Researcher: How does a nanobody grip a helical surface where greasy side chains lie among charges of both signs? It has to cover the nonpolar patch without leaving a buried charge unpaired. The target is the ECF RNA polymerase sigma factor SigE.

Target sequence: MEEKQLVKLAKGGDRRAFEALVSSCAKEIYNLALRLCGDRHKAQDIAQDAFVNAYKSIASFREDSPFSAWVRRIAVNAWKNTVRYEIRRFFTKHDSLDDNYESDDGEIKKQYASSDPPADKVLEDRQKNDSIYAVLALLNPDAREMIVLRDMEEKSYEEIAAMTGLNEGTVKSRIARAREAFKQKFIKMQGEKNES

Starting nanobody: EVQLVESGGGLVQPGGSLRLSCTASGMFFLILRMGWYRQAPGNQRELAATISFLRATTYADSVKGRFTISRDKNTVYLQMNSLKPEDTAVYYCHLEILDLRTRGVDYWGQGTQVTVSS

Predicted starting complex, target first:
Amino acid sequence: MEEKQLVKLAKGGDRRAFEALVSSCAKEIYNLALRLCGDRHKAQDIAQDAFVNAYKSIASFREDSPFSAWVRRIAVNAWKNTVRYEIRRFFTKHDSLDDNYESDDGEIKKQYASSDPPADKVLEDRQKNDSIYAVLALLNPDAREMIVLRDMEEKSYEEIAAMTGLNEGTVKSRIARAREAFKQKFIKMQGEKNES
Amino acid sequence: EVQLVESGGGLVQPGGSLRLSCTASGMFFLILRMGWYRQAPGNQRELAATISFLRATTYADSVKGRFTISRDKNTVYLQMNSLKPEDTAVYYCHLEILDLRTRGVDYWGQGTQVTVSS
Repeated sequence: MEEKQLVKLAKGGDRRAFEALVSSCAKEIYNLALRLCGDRHKAQDIAQDAFVNAYKSIASFREDSPFSAWVRRIAVNAWKNTVRYEIRRFFTKHDSLDDNYESDDGEIKKQYASSDPPADKVLEDRQKNDSIYAVLALLNPDAREMIVLRDMEEKSYEEIAAMTGLNEGTVKSRIARAREAFKQKFIKMQGEKNES
Repeated sequence: EVQLVESGGGLVQPGGSLRLSCTASGMFFLILRMGWYRQAPGNQRELAATISFLRATTYADSVKGRFTISRDKNTVYLQMNSLKPEDTAVYYCHLEILDLRTRGVDYWGQGTQVTVSS
């Protein structure tokens, strides 16, 4: 059965049609979640949440993109919400590290003070992939999203624009900034790795 | 790869209550449905209740209003109230999972005895 027919049925409340749509892209959505969060169990949770949210929102799906691309956007948003929750919880639970923590005006030092060089993480070639993910974890979520979609998922600029609702020029510029941020942090990590 | 851990069950008087649980672990993309089937001696295994990842529930007519199925991520619960002798059976946890091959696959638990007698 074609995707357009399944989408029509699912919008009408046909849960079996929606399950068929889910089955057609579950692997793709899971792999995206895994690349974004780096944890297999979190990836399962993110993918499940994305499909549940897609079901709740299917009436608003405009069908100007493939179903899987639409669910990818939902999955990225679910992941970003998880990141925001963890950052907020970190603020509220780690306020005593320096005891200088204030809520106003960027008196938040510890989010930058923990940039002590990870010298104890200096390991050889099998750490090359771990070094890439370590750098990705240092990027803000929007930058990490762009690197994952463009450089790991190999989506075209047009596909990313359609998925994110951004125009192509904005996508190009965000990818360029994300790559520069990645490069600078990667070089910094390598410089610390080579110091002796 | 997928493993099921069942708990609950036992002996209870008519009118009593029991709560079954079943937790799935392992490598899969999504659990489409979780639920309970039951089998009395000499009978075929029959549906008691299911819940989908979309929260759609299905109950056998014989348990409606007395049993409540619920789901928390990878754990399913069956609250059984107002138990009757005819509810006596082995209750099997059942999962329909999209595994790493993206196919719907059925998994069954070992079964949990529920006995309702005075």

Modeller: Every structure and outcome here is computed, and none comes from a binding measurement. Numbering is sequential along each chain, with no antibody scheme.

In the binder's CDR1, the G26 and F28 backbones hydrogen-bond to target Q44, M27 lies against target R40, F29 covers target A26, K27 and Y30, and L30 meets target Q48. In CDR2, F53 sits on target F18, V22 and F51, and L54 on target R15, F18 and Y55. Binder R33 and K73 form salt bridges with target E19 and D45, respectively.

Researcher: What happens with G26Y, R33A and L98S in the binder?

Modeller: The predicted effect is strongly negative. Alanine cannot keep the salt bridge to target E19, and serine shortens the CDR3 side chain that rested on target S23. The candidate has no reliable pose, so these explanations are inferences.

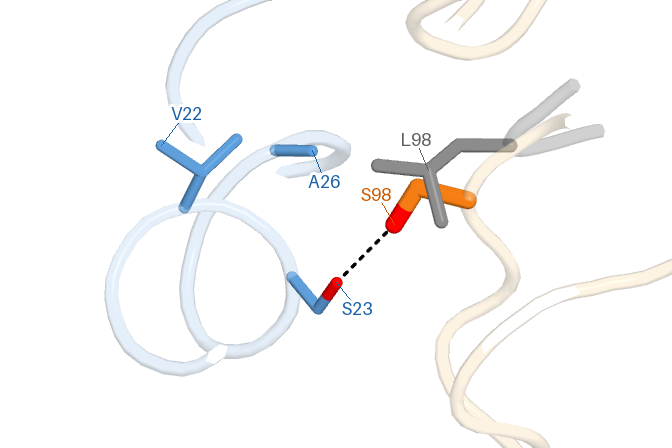
Binder L98S near target V22, S23 and A26, with the old side chain gray, the new one orange and target residues blue. Here and below, any dashes link polar atoms that lie close in one sampled model; the discussion ignores those that don't recur across predictions.

Researcher: And L54M, L98I and T102L?

Modeller: They are expected to hurt badly. The original residues touched target R15, F18 and Y55 from CDR2, and target S23 and K27 from CDR3. All the replacements are nonpolar, so greasiness alone seems insufficient, though their placement is uncertain.

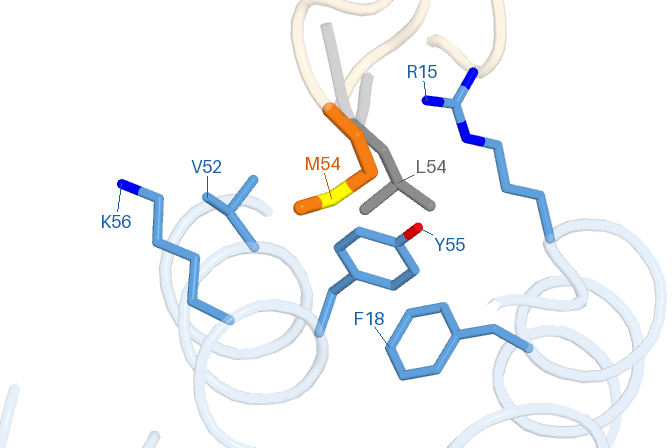
Binder L54M beside target R15, F18 and Y55.

Researcher: How about M27E, R33W and L54I?

Modeller: That candidate is far inferior by the score, with no dependable geometry. Glutamate might in principle pair with target R40, but tryptophan removes the charge facing target E19, and isoleucine reshapes the contact with target F18 and Y55.

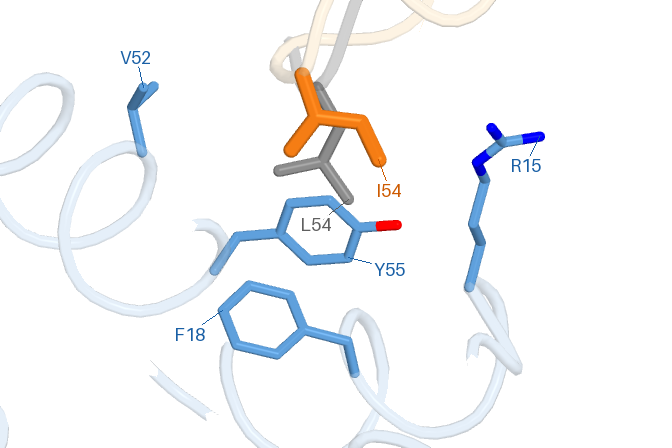
Binder L54I with target R15, F18, V52 and Y55.

Researcher: What do F29I, L30S and F53Y do?

Modeller: Their predicted effect is negative. Binder position 29 loses the ring that lay on target Y30, serine offers little to target Q48, and tyrosine adds a hydroxyl where F53 met target F18, V22 and F51. Poorer nonpolar packing is plausible, but the new contacts are unresolved.

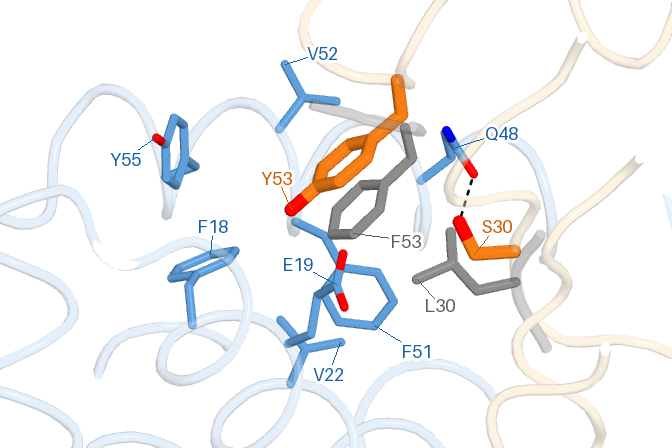
Binder F53Y and L30S near target F18, V22, Q48 and F51.

Researcher: Suppose the mutations are F29L and F53L.

Modeller: The pair is expected to hurt. Leucine stays hydrophobic but lacks the flat faces that met target Y30 and F51. Without a trustworthy pose or separate mutations, I cannot say which ring is missed.

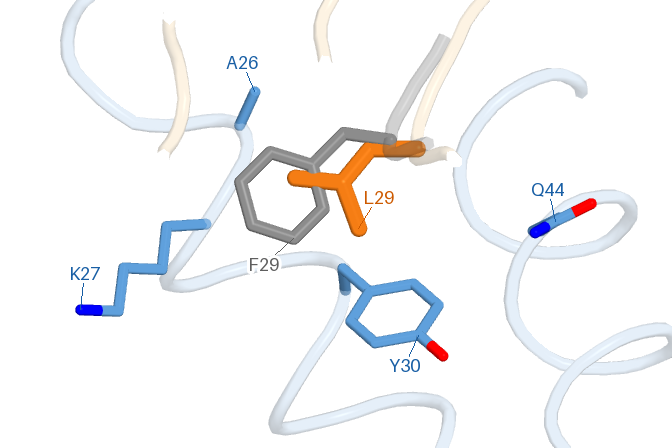
Binder F29L, laid onto the earlier design's pose, near target A26, K27, Y30 and Q44.

Researcher: What about F28L, F29K and L54Y?

Modeller: This is far inferior by the score, and its placement is unclear. Binder F28 rested on target Q44, and L54 on target F18 and Y55, where tyrosine may be too bulky. Lysine at binder position 29 could also repel target K27.

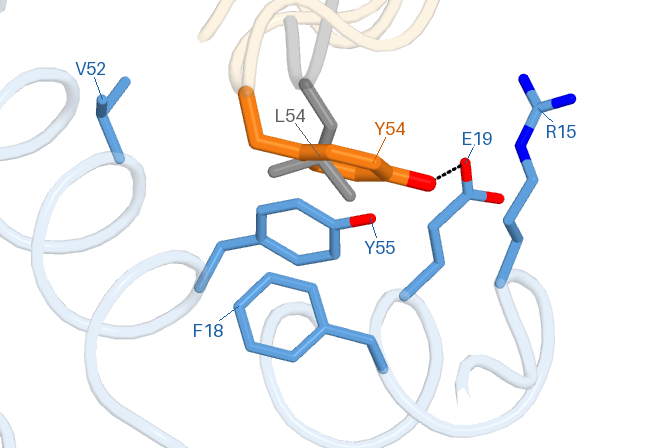
Binder L54Y among target R15, F18, E19 and Y55.

Researcher: And M27Y, F29E and T102Q?

Modeller: A large negative effect is predicted, with no settled pose. Binder M27 touched target R40, while F29 and T102 both touched target K27. Glutamate complements that lysine on paper, but probably cannot replace a ring lying across target A26 and Y30.

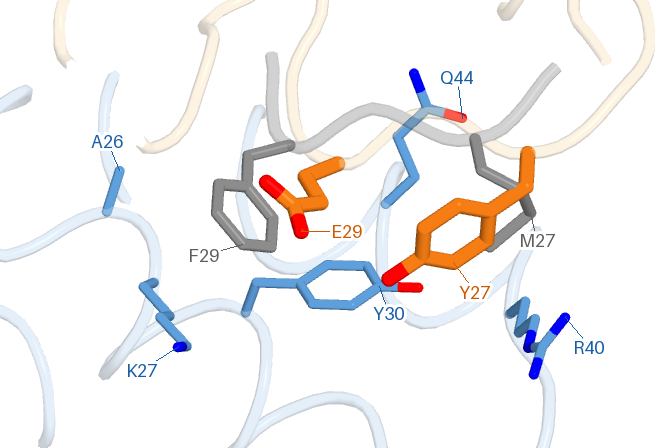
Binder F29E and M27Y near target K27, Y30 and R40.

Researcher: How does L54F with L98M fare?

Modeller: It is expected to hurt considerably. These leucines met target R15, F18 and Y55, and target S23, respectively. A wider ring or a more flexible chain may fit less well, though no clear arrangement emerges to confirm that.

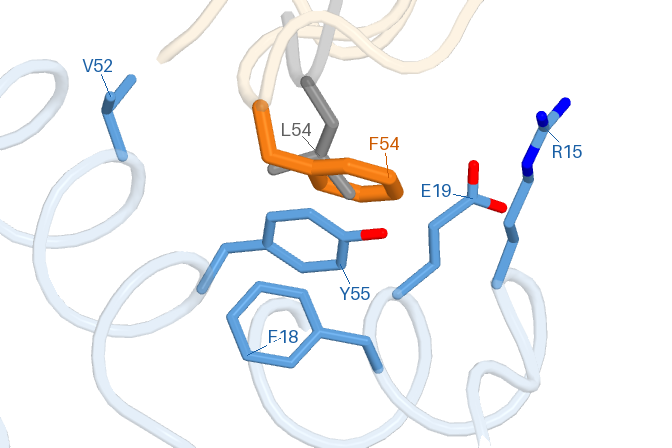
Binder L54F beside target R15, F18 and Y55.

Researcher: What of G26R with F53L?

Modeller: By the score it is far inferior, and its contacts are uncertain. Binder G26 bonded to target Q44 through its backbone, and glycine permits conformations that arginine resists. That could matter, as could the smaller side chain facing target F18 and F51.

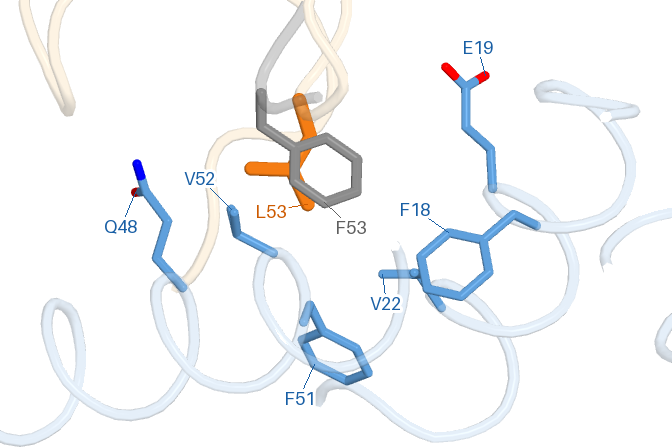
Binder F53L with target F18, V22, Q48 and F51.

Researcher: What follows from L32P, R33P and A56G?

Modeller: The predicted effect is very negative. Binder L32 had no steady contact, but R33 paired with target E19 and A56 touched target R15. The charge and the methyl group both go, and consecutive prolines may distort CDR1, although there is no reliable structure to inspect.

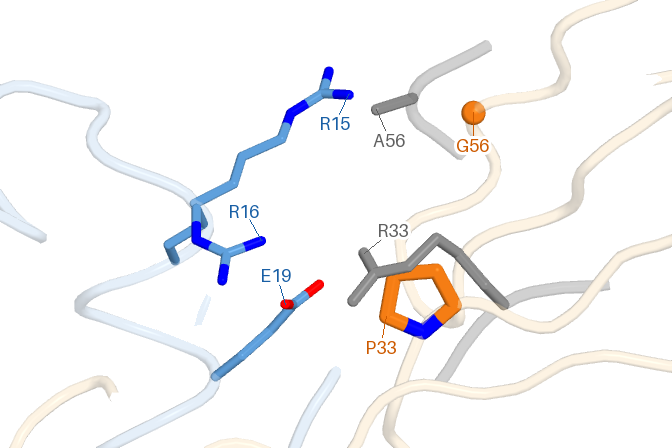
Binder R33P and A56G near target R15, R16 and E19.

Researcher: And L54S with L98V?

Modeller: These are expected to hurt greatly. Serine presumably covers target F18 and Y55 poorly, and valine may fall short of target S23. Both ideas rest on the old contacts, since the new ones cannot be assigned.

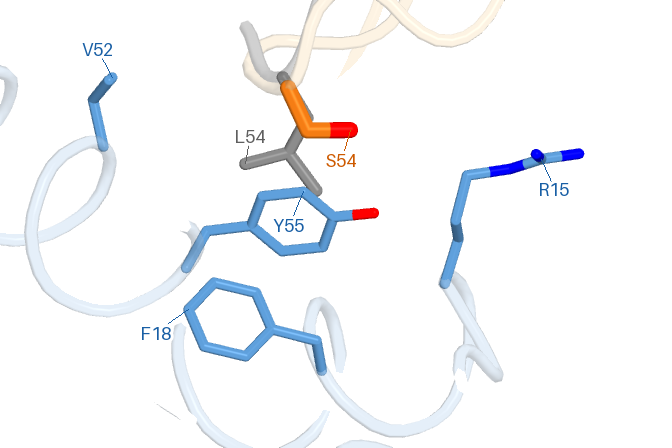
Binder L54S facing target R15, F18, V52 and Y55.

Researcher: How do L30Y and L98T compare?

Modeller: They are inferior by the score to the starting nanobody, still the best design so far. The leucines against target Q48 and S23 give way to more polar side chains of different shape. The pose is too uncertain to reveal a cause.

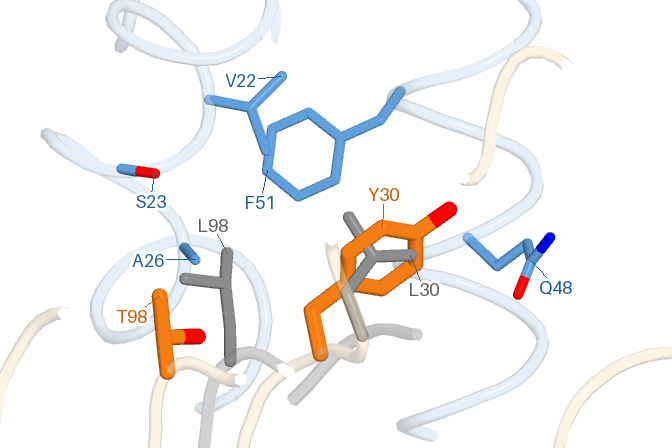
Binder L30Y and L98T near target V22, S23, Q48 and F51.

Researcher: What about S52D, F53L and L54V?

Modeller: The predicted effect is positive, and this becomes the best design so far. Binder S52 had no steady partner, whereas D52 forms a salt bridge with target R15, despite lying near the like charge of target E19. Binder L53 keeps target V22 and trades F18 and F51 for Q48, while binder V54 stays on target F18 and Y55.

Elsewhere, binder L30 shifts from target Q48 onto V22 and F51, and binder N74 gains a hydrogen bond to target Q44. The added ion pair and the repacking could both contribute. F53L also appears in losing candidates, which shows why a group's result cannot be assigned to each member.

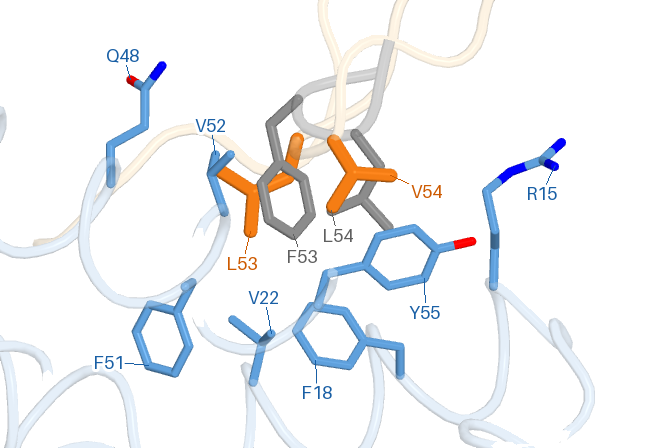
Binder F53L and L54V among target F18, V22, Q48, F51 and Y55.

Researcher: On that background, what do G26H, F28L and V54L do?

Modeller: They are expected to hurt severely, leaving no credible pose. Binder G26 and F28 both held target Q44, so their loop may be disturbed. Restoring leucine against target F18 and Y55 might also conflict with the altered CDR2.

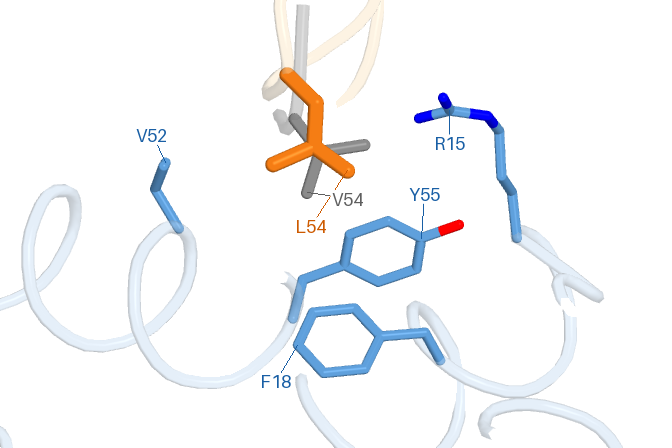
Binder V54L beside target R15, F18 and Y55.

Researcher: And F29D with L30V?

Modeller: That candidate is far inferior by the score. Binder F29 lay on target K27 and Y30, and binder L30 on target V22 and F51. I infer a loss of nonpolar coverage, as aspartate is small and charged and valine is shorter, but the new geometry is undetermined.

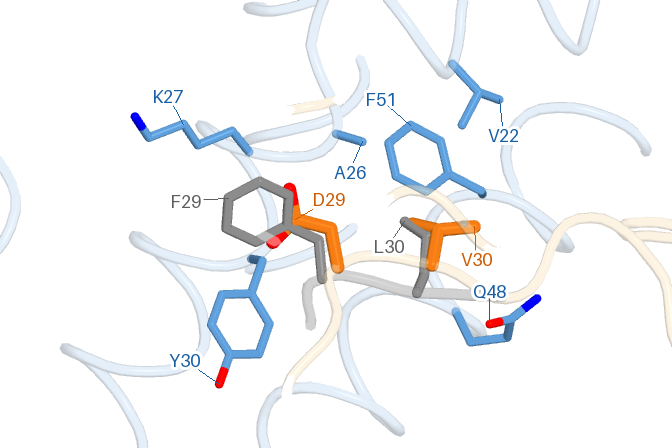
Binder F29D and L30V near target V22, K27, Y30 and F51.

Researcher: What happens with L32F and G104R?

Modeller: They are expected to help, and both are carried forward. In CDR1, L32 only grazed target E19, V22 and S23, while F32 rests against E19 and V22. In CDR3, G104 had no stable contact, while R104 lies along target E19 and forms a salt bridge with it, though near the positive target R16. Better filling and charge pairing are both plausible reasons, and neither is isolated.

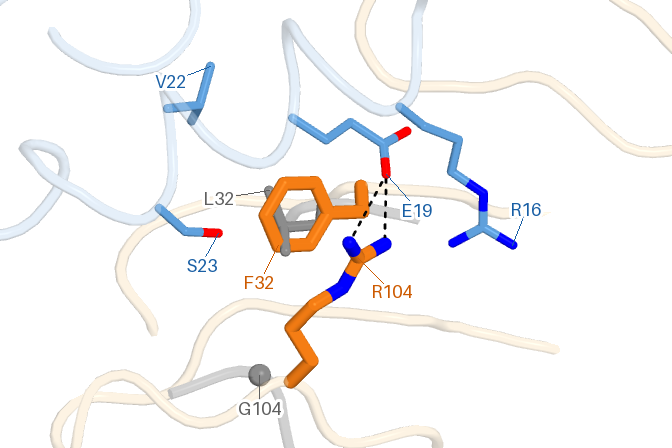
Binder L32F and G104R with target R16, E19, V22 and S23.

Researcher: How about F28H and R33Y?

Modeller: The predicted effect is strongly negative. Binder H28 keeps the backbone bond and packing with target Q44, but Y33 only brushes target R15, R16 and E19, and the salt bridge from this position is gone. Binder L30 gains contact with target Q48, and binder N74 loses its bond to target Q44. The missing arginine is the likeliest cause, consistent with every other R33 replacement, though F28H may contribute.

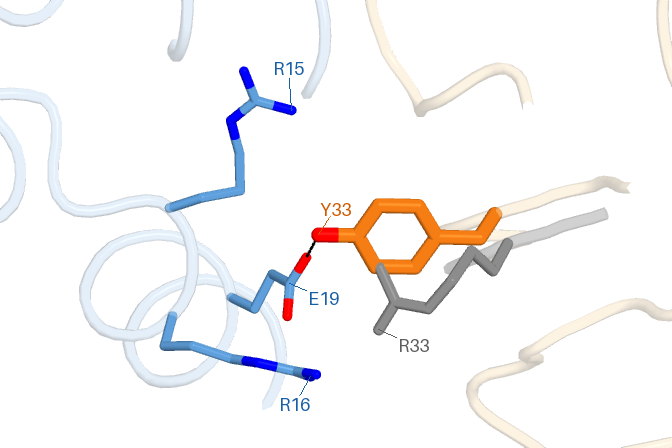
Binder R33Y near target R15, R16 and E19.

Researcher: And M27D, L30I and R55G?

Modeller: This candidate is superior by the score to the best design so far, so its mutations stay. Binder I30 covers target V22 and F51 as leucine did, D27 only skims the target R40 that methionine lay against, and CDR2 position 55 has no steady contact before or after. Target Q44 gains a backbone hydrogen bond from binder G26, as seen in the starting design, and loses the one from binder N74. These contacts do not clearly explain the gain.

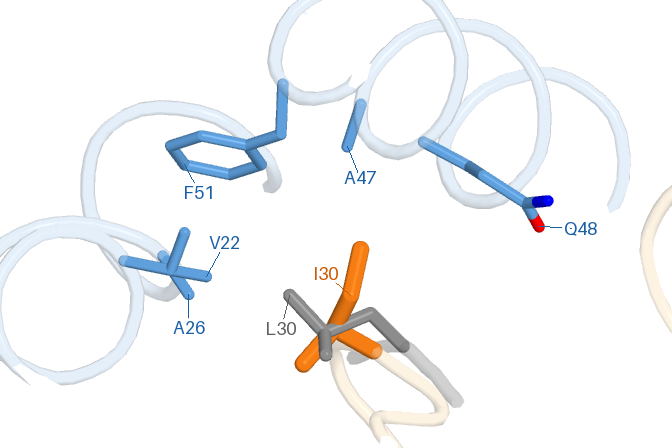
Binder L30I among target V22, A26, A47, Q48 and F51.

Researcher: Which design is best overall?

Modeller: That one, which is far superior to the start by the score and has a confidently predicted interface. It carries M27D, L30I, L32F, S52D, F53L, L54V, R55G and G104R.

Final nanobody: EVQLVESGGGLVQPGGSLRLSCTASGDFFIIFRMGWYRQAPGNQRELAATIDLVGATTYADSVKGRFTISRDKNTVYLQMNSLKPEDTAVYYCHLEILDLRTRRVDYWGQGTQVTVSS

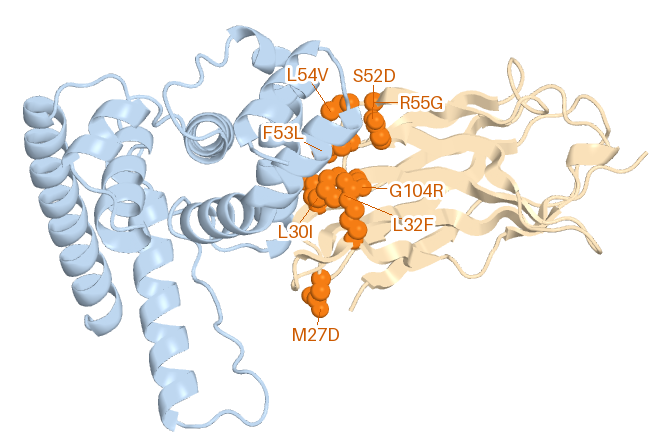
The whole final complex, with the target pale blue, the binder pale orange and side chains that differ from the start as orange spheres.

Researcher: So what does this target want from a binder?

Modeller: The predictions favor a closely fitted nonpolar center. Binder F29 lies on target K27 and Y30, binder I30 on target V22 and F51, and binder F32 on target E19, V22 and S23. Modest aliphatic side chains suit CDR2, with L53 against target Q48 and V54 against target R15, F18 and Y55.

Around that center, they favor complementary charges: binder R33 and R104 for target E19, binder D52 for target R15, and framework K73, which now pairs with target D49 while touching D45. The binder's G26 and F28 backbones hold target Q44, and its A56, L98 and T102 rest on target R15, S23 and K27, respectively.

They disfavor candidates that replace binder G26, F28, R33 or L98, put a charge at position 29, or put an aromatic ring or serine at 30 or 54. Because the mutations all come in groups, these preferences are inferences. The predicted pattern is to keep the center hydrophobic and appropriately sized, and to place charges at its rim where an opposite charge is within reach.